# Replacements in a minibinder against a protein-tyrosine-phosphatase

Target, a protein-tyrosine-phosphatase from Bacillota: MIKVLFICHGNICRSPMSEFILRDMVAKRGIADQFEIASAATSREEIGNPVYPPAVRKLREHGIDPSGKRARQMTKQDYEYYDYLLAAEQYNIQNMLRIVGGDPEHKIHRLLDYSKHPRDIDDPWYSGDFETAYRDIVEGCEAFLESFK

Starting binder, 68 residues: QSEDEDLLEWLEERLANARAQIAALRERLARAEDGEERAEIAAEILKLQRLGTEIKIEITRVRIRLQQ

Backbone model:
């Protein structure tokens, strides 16, 4: 069982999109039972909130339903439980390290560090561009799964 | 159905959650004795109060759009 935690600032856009895109991807490949997938925030601002409606609409355009997801903040215990903690952007990693105290087991990466072009996932909360965020997340999740072959 | 109706519902829940967090932090502040802990709680309350104001403004903008 590979345990994956996606992280972004608020857990209402990029990290729940990543969670549900990867969950859909492993289900379609018939390997869902090999993965435990979740998402969390570095901040407390959105705790309890559902996924942001433009993100929900983007996911539903691709047949993915994030219903039931509520934002939560990551904890120090999450570092011990998950095998991979995958950030949306470099700034998330700074905040994750503040919460967990360090990364001695080398579990923390940006999702797109697995891609051919390592980079941040631009925050669609500010840009309004959920299509680019979706495509970036698909690229990162595909590359992440390829790393196990 | 409409994007603004979905957004309004989400924003109203977001405001309720921010208010619940402020209430919980006020109870913690009333019990806290350590000066550094008290300062940290007070700073978090201020951040959430500012967020609440921003959410109320956005709710108003969405309601105006829905009236058109």
């Amino acid at each position: 069982m590979i345990k994956v935690l996606f992280i972004c600032h608020g857990n209402i856009c990029r990290s729940p999109m990543s969670e549900f895109i990867l969950r859909d991807m492993v289900a379609k490949r018939g390997i869902a039972d090999q993965f435990e997938i979740a998402s969390a925030a570095t901040s407390r601002e959105e705790i309890g909130n559902p996924v942001y409606p433009p993100a929900v609409r983007k996911l539903r355009e691709h047949g993915i339903d994030p219903s039931g997801k509520r934002a939560r903040q990551m904890t120090k215990q999450d570092y011990e439980y998950y095998d991979y903690l995958l950030a949306a952007e470099q700034y998330n990693i700074q905040n994750m390290l503040r919460i967990v105290g360090g990364d001695p087991e080398h579990k923390i990466h940006r999702l797109l560090d697995y891609s051919k072009h390592p980079r941040d996932i631009d925050d669609p909360w500010y840009s309004g561009d959920f299509e680019t965020a979706y495509r970036d997340i698909v690229e990162g999740c595909e590359a992440f799964l390829e790393s196990f072959k | 159905q409409s994007e603004d109706e979905d957004l309004l519902e989400w924003l109203e829940e977001r405001l309720a959650n921010a208010r619940a967090q402020i209430a919980a932090l006020r109870e913690r502040l009333a019990r806290a004795e350590d000066g550094e802990e008290r300062a940290e709680i007070a700073a978090e309350i201020l951040k959430l109060q500012r967020l609440g104001t921003e959410i109320k403004i956005e709710i108003t903008r969405v309601r105006i759009r829905l009236q058109q």

The target site comprises the loop from R44 to Y52, loop residues I12 and R70, and helical residues P53, R57 and W125. The binder initially meets it with helix 1, where W10 lies against target I12, P50, Y52, P53 and W125, flanked by the binder's polar E3, D6, E13, R14 and N17.

All structures and effects here are computed, and none is measured in a lab. Each mutant carries binder replacements made on the template, the best design so far.

## N17F and L51M

Problem: What do N17F in helix 1 and L51M in helix 2 do?

Solution: Predicted binding is greatly reduced. Binder N17 hydrogen-bonds to target N49, which phenylalanine cannot do, while L51 only grazes target E45. The lost bond is a plausible cause, but the mutant cannot be placed reliably.

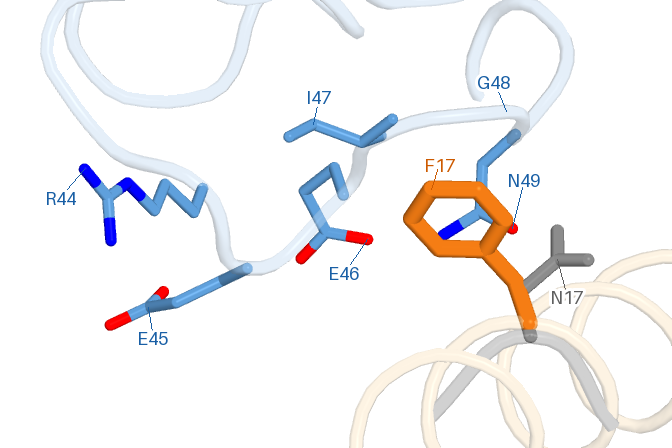
N17F is overlaid on the template's pose, with the old side chain gray, the new one orange and target R44 to N49 blue. Here and below, any dashes link polar atoms that lie close in one sampled model; the text follows the consensus of the predictions, so the two can differ.

## E13N and L51A

Problem: How do the shorter side chains of E13N and L51A fare?

Solution: The mutant scores far below the template, with no dependable pose. Binder E13 rests on target P50 and forms a salt bridge with target R70. Asparagine has less reach and no charge, though trimming binder L51 may also matter.

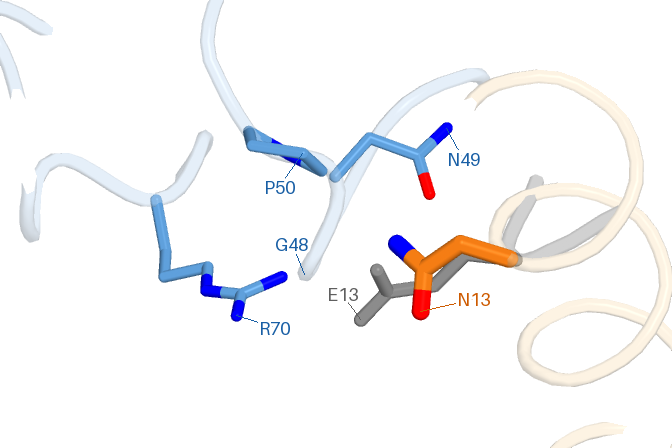
E13N is shown with target G48, N49, P50 and R70.

## D6E, L7F and E13L

Problem: What follows from D6E, L7F and E13L, all in helix 1?

Solution: Predicted binding is about unchanged, so the template stays. Binder E6 preserves the salt bridge to target R57, and F7 presses on target Y52, which L7 only brushes. L13 loses the bridge to target R70 but still covers target P50, suggesting that packing matters more than charge here.

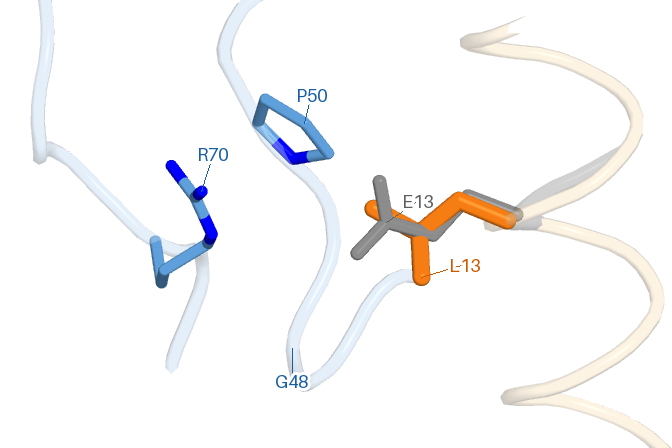
E13L appears beside target G48, P50 and R70.

## L7V, R14K and N17Q

Problem: How does the conservative set L7V, R14K and N17Q compare?

Solution: It is predicted to bind far more weakly. Binder R14 pairs with target E46 and lies against target N49, the partner of binder N17. Lysine lacks arginine's flat guanidinium, glutamine moves the amide outward, and valine suits helices less than leucine. With the pose uncertain, any of these could contribute.

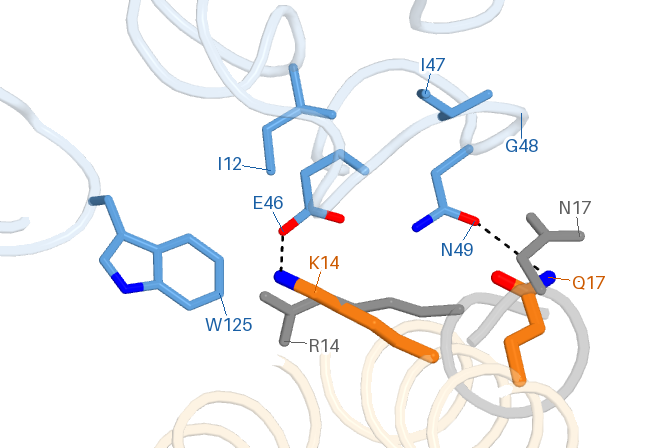
R14K and N17Q are drawn with target I12, E46 to N49 and W125.

## R14Y and L51R

Problem: What happens with R14Y and L51R?

Solution: Predicted binding is sharply reduced, and no reliable pose emerges. Tyrosine cannot reproduce binder R14's salt bridge to target E46. An arginine at binder position 51, near target E45, apparently does not compensate.

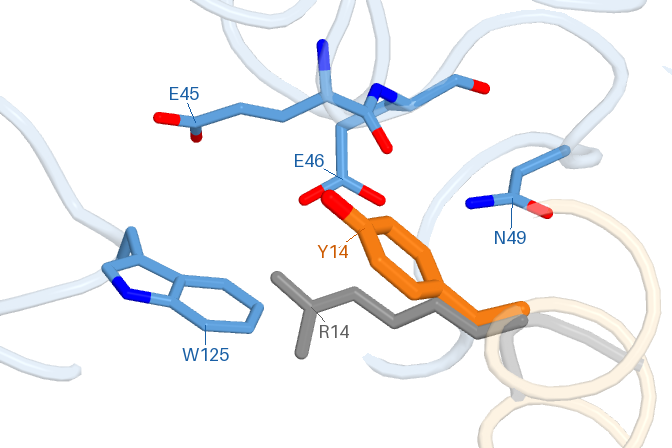
R14Y is laid onto the template's pose near target E45, E46, N49 and W125.

## Q1Y and R14T

Problem: Where does Q1Y, at the binder's tip, with R14T score?

Solution: It scores far below the template and has no trustworthy placement. Binder Q1 makes no lasting target contact, so suspicion falls on T14, which is uncharged and probably too short to reach target E46.

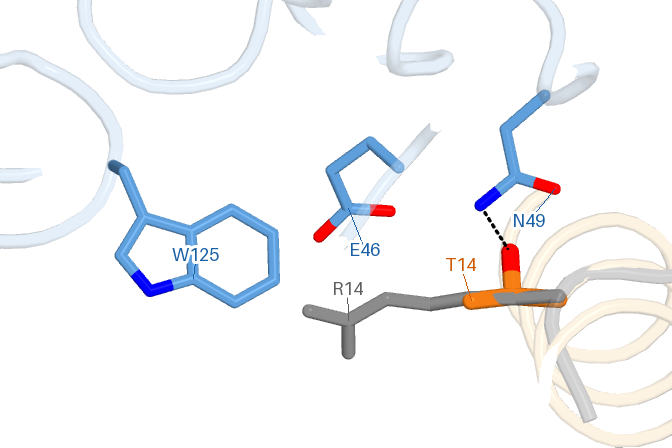
R14T is shown with target E46, N49 and W125.

## E3Q, D6R and R14W

Problem: What is the effect of E3Q, D6R and R14W?

Solution: The mutant is predicted to bind much more weakly. In the template, binder E3 leans on target R57 and D6 pairs with its charge. R6 could repel that arginine, while W14 cannot form a salt bridge with target E46. No clear pose confirms either explanation.

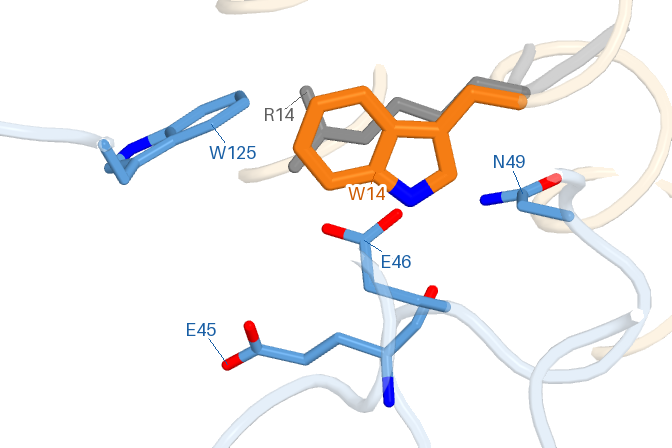
R14W is superimposed on the template's pose beside target E45, E46, N49 and W125.

## Q21R, K47A and L66A

Problem: How does Q21R in helix 1 fare with K47A and L66A in helix 2?

Solution: Predicted binding is greatly improved, and this mutant becomes the template. Binder Q21 only skims target R44, E45 and I47, whereas R21 hydrogen-bonds to the backbone of target R44 despite their like charges. Binder W10 and N17 gain bonds to the backbones of target V51 and I47, respectively, while R14 stops packing against target W125.

Binder positions 47 and 66 stay off the interface. Arginine's long reach is therefore the likeliest explanation, although it is not tested alone.

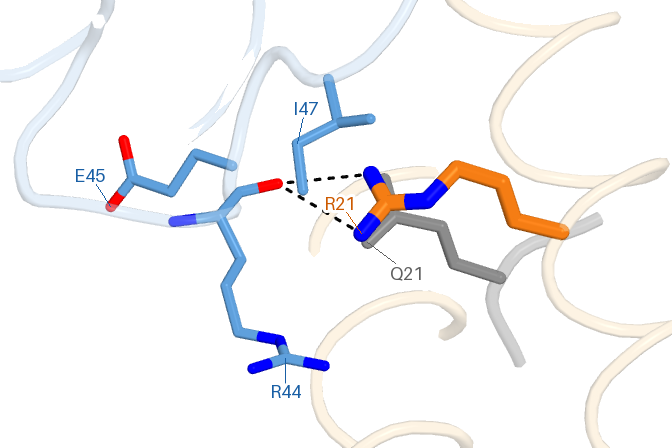
Q21R appears with target R44, E45 and I47.

## E3D, D6Y and E13P

Problem: What do E3D, D6Y and E13P do to this template?

Solution: Predicted binding is greatly reduced, leaving the pose unresolved. Binder E3 and D6 both form salt bridges with target R57; D3 has less reach and Y6 no charge. Proline probably also distorts helix 1 where it meets target P50 and R70.

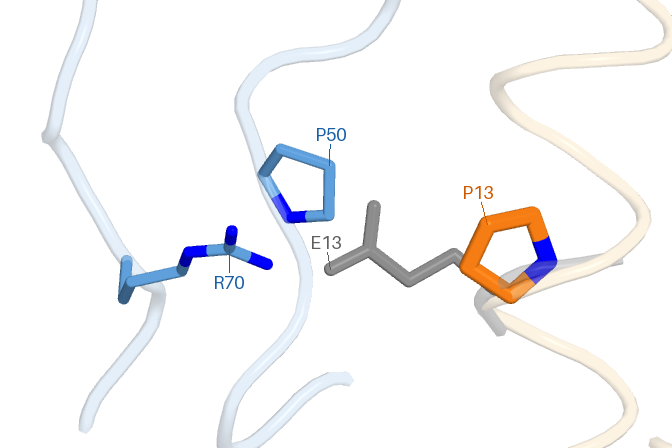
E13P is drawn beside target P50 and R70.

## D6E, E13K and E44W

Problem: How do D6E and E13K fare with E44W in helix 2?

Solution: The mutant scores far below the template and cannot be positioned with confidence. Binder K13 would face the like charge of target R70, and W44 gives up binder E44's salt bridge to target R44. Both are likelier causes than the previously tolerated D6E.

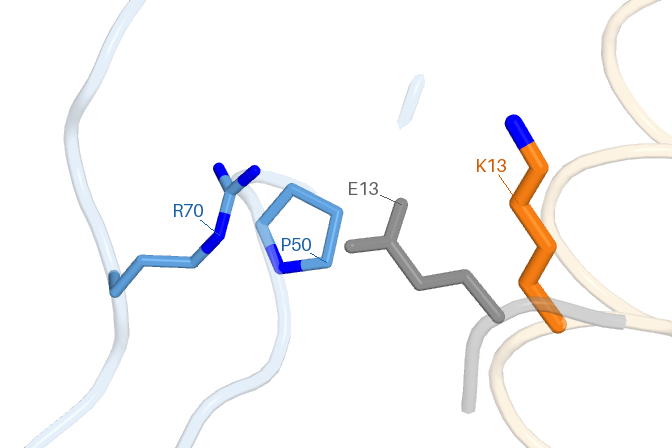
E13K is shown near target P50 and R70.

## E13A, L51A and V62A

Problem: What results from the alanine replacements E13A, L51A and V62A?

Solution: The mutant is predicted to bind more weakly. Binder A13 loses target P50 and R70 and merely brushes target N49. A51 loses a faint touch on target E45, while binder position 62 has no steady contact either way. Comparison with E13L suggests that lost packing contributes.

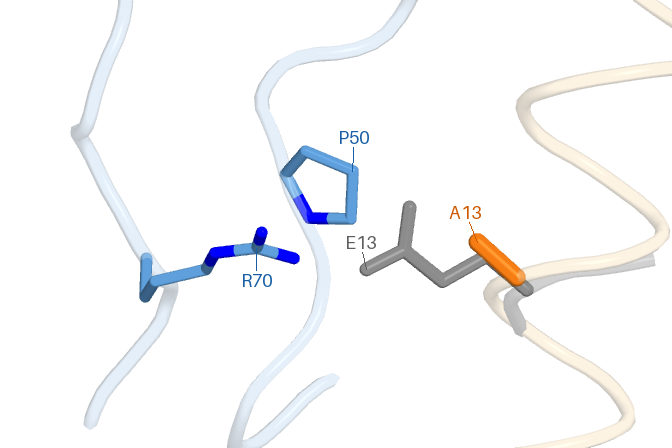
E13A appears with target P50 and R70.

## E3W and N17H

Problem: How do the aromatic rings of E3W and N17H fare?

Solution: Predicted binding is sharply reduced, with no convincing pose. Binder W3 forfeits the salt bridge to target R57. N17 bonds to both target N49 and the target I47 backbone, a geometry that histidine may be unable to match.

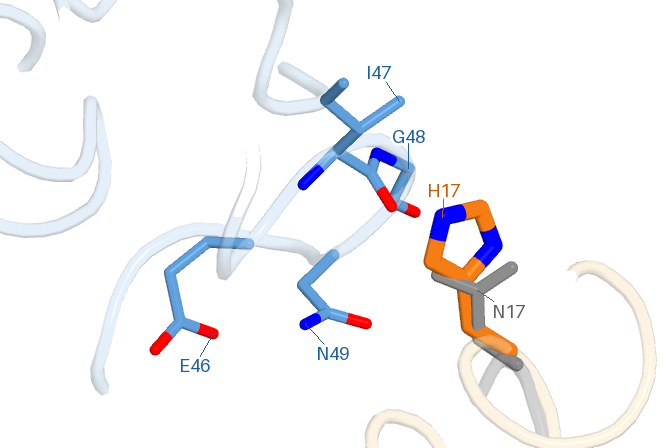
N17H is overlaid on the template's pose with target E46 to N49.

## D6G and E44R

Problem: Where does the pair D6G and E44R score?

Solution: It scores far below the template. Binder G6 loses the salt bridge to target R57 and scarcely reaches target P53. The binder's new R44 lies against target R44, putting like charges where opposite ones were. Both lost bridges probably count, and glycine may also loosen the helix.

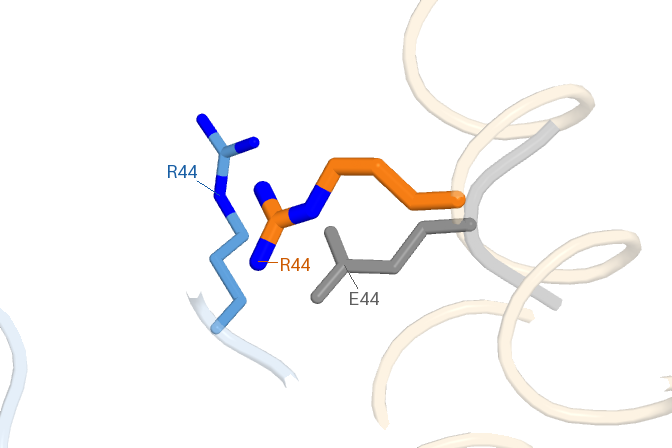
Binder E44R is shown with target R44.

## D6E, E13L and L51M

Problem: What happens when D6E and E13L are joined by L51M?

Solution: Predicted binding is essentially unchanged, and the template is kept. Binder E6 still pairs with target R57, and L13 retains target P50 without the bridge to target R70. Binder M51 and E44 add packing against target E45 and R44, respectively, perhaps offsetting that loss. Tolerance of M51 also points toward N17F as the trouble in the first mutant.

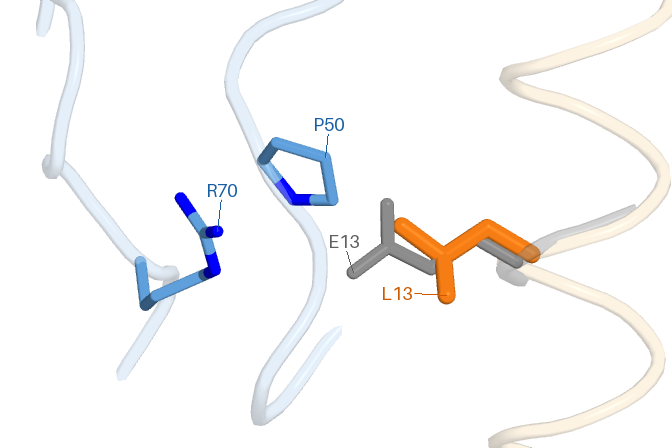
E13L is drawn with target P50 and R70.

## I55G and K56D

Problem: What do I55G and K56D in helix 2 do?

Solution: The mutant is predicted to bind more tightly and becomes the template. Neither position steadily touches the target before or after. Binder L7 now packs against target Y52, and binder E44 against target R44, so the effect may be indirect.

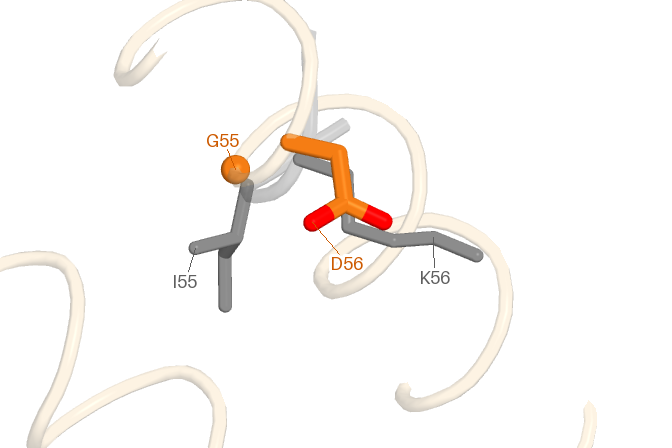
I55G and K56D are shown with no target residue close enough to draw.

## A16E, A23D and T60V

Problem: How do A16E and A23D in helix 1 fare with T60V in helix 2?

Solution: The mutant scores above the template and takes its place. None of these positions has a lasting target contact with either side chain, so contacts do not explain the gain.

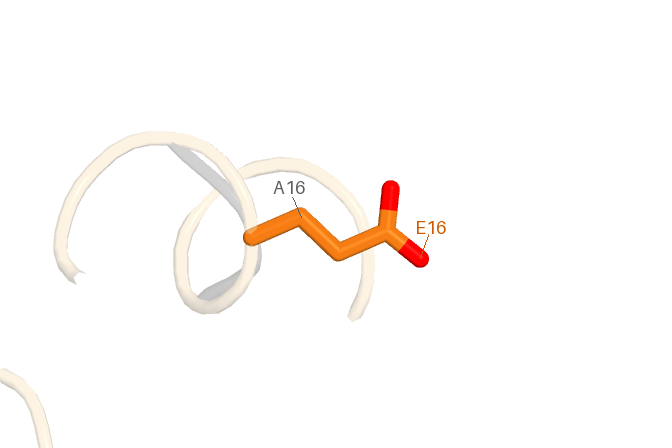
A16E appears with no target residue within drawing range.

## D6L, E13L and R14N

Problem: What follows from D6L, E13L and R14N?

Solution: Predicted binding is greatly reduced. Salt bridges to target R57, R70 and E46 all vanish, though binder L13 still meets target P50 and N14 meets target N49. Binder E3 also stops packing against target R57, and R21 loses a bond to the target E45 backbone. Since E13L is tolerated elsewhere, D6L and R14N are the likelier causes.

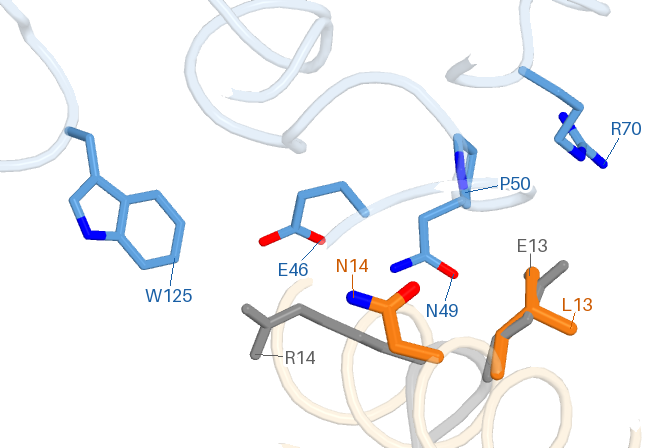
R14N and E13L are shown with target E46, N49, P50, R70 and W125.

## The best design

The best design carries Q21R, K47A, L66A, I55G, K56D, A16E, A23D and T60V. It is predicted to bind far more tightly than the start, with a confidently modelled interface.

Final sequence: QSEDEDLLEWLEERLENARARIDALRERLARAEDGEERAEIAAEILALQRLGTEGDIEIVRVRIRAQQ

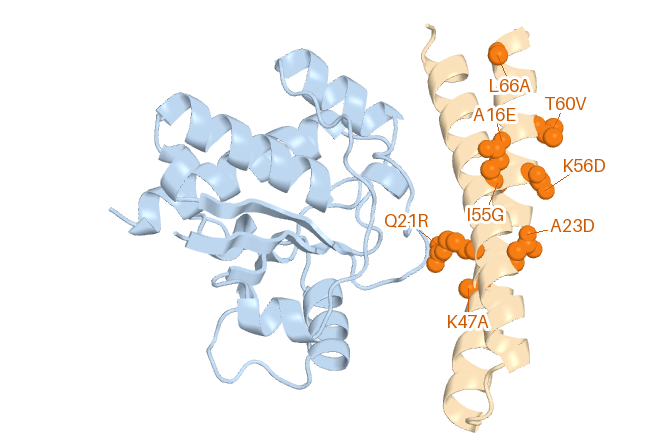
The final complex shows the target in pale blue, the binder in pale orange and side chains that differ from the start as orange spheres.

## What this target wants

The predictions favor a helix with W10, never itself varied, seated among target I12, P50, Y52, P53 and W125. Around it they favor aspartate or glutamate at binder position 6 for target R57, R14 for target E46, and N17 for target N49 and the I47 backbone. Binder position 13 accepts glutamate or leucine, both long enough to cover target P50.

Further along, they favor binder R21 bonding to the backbone of target R44 and E45, and binder E44 pairing with target R44. Binder E3, L7 and L51 add packing against target R57, Y52 and E45, respectively.

They disfavor positive charges at binder positions 6, 13 and 44, replacement of R14 or N17, and proline or glycine on the contact face of helix 1. Because every mutant combines replacements, these preferences remain inferences.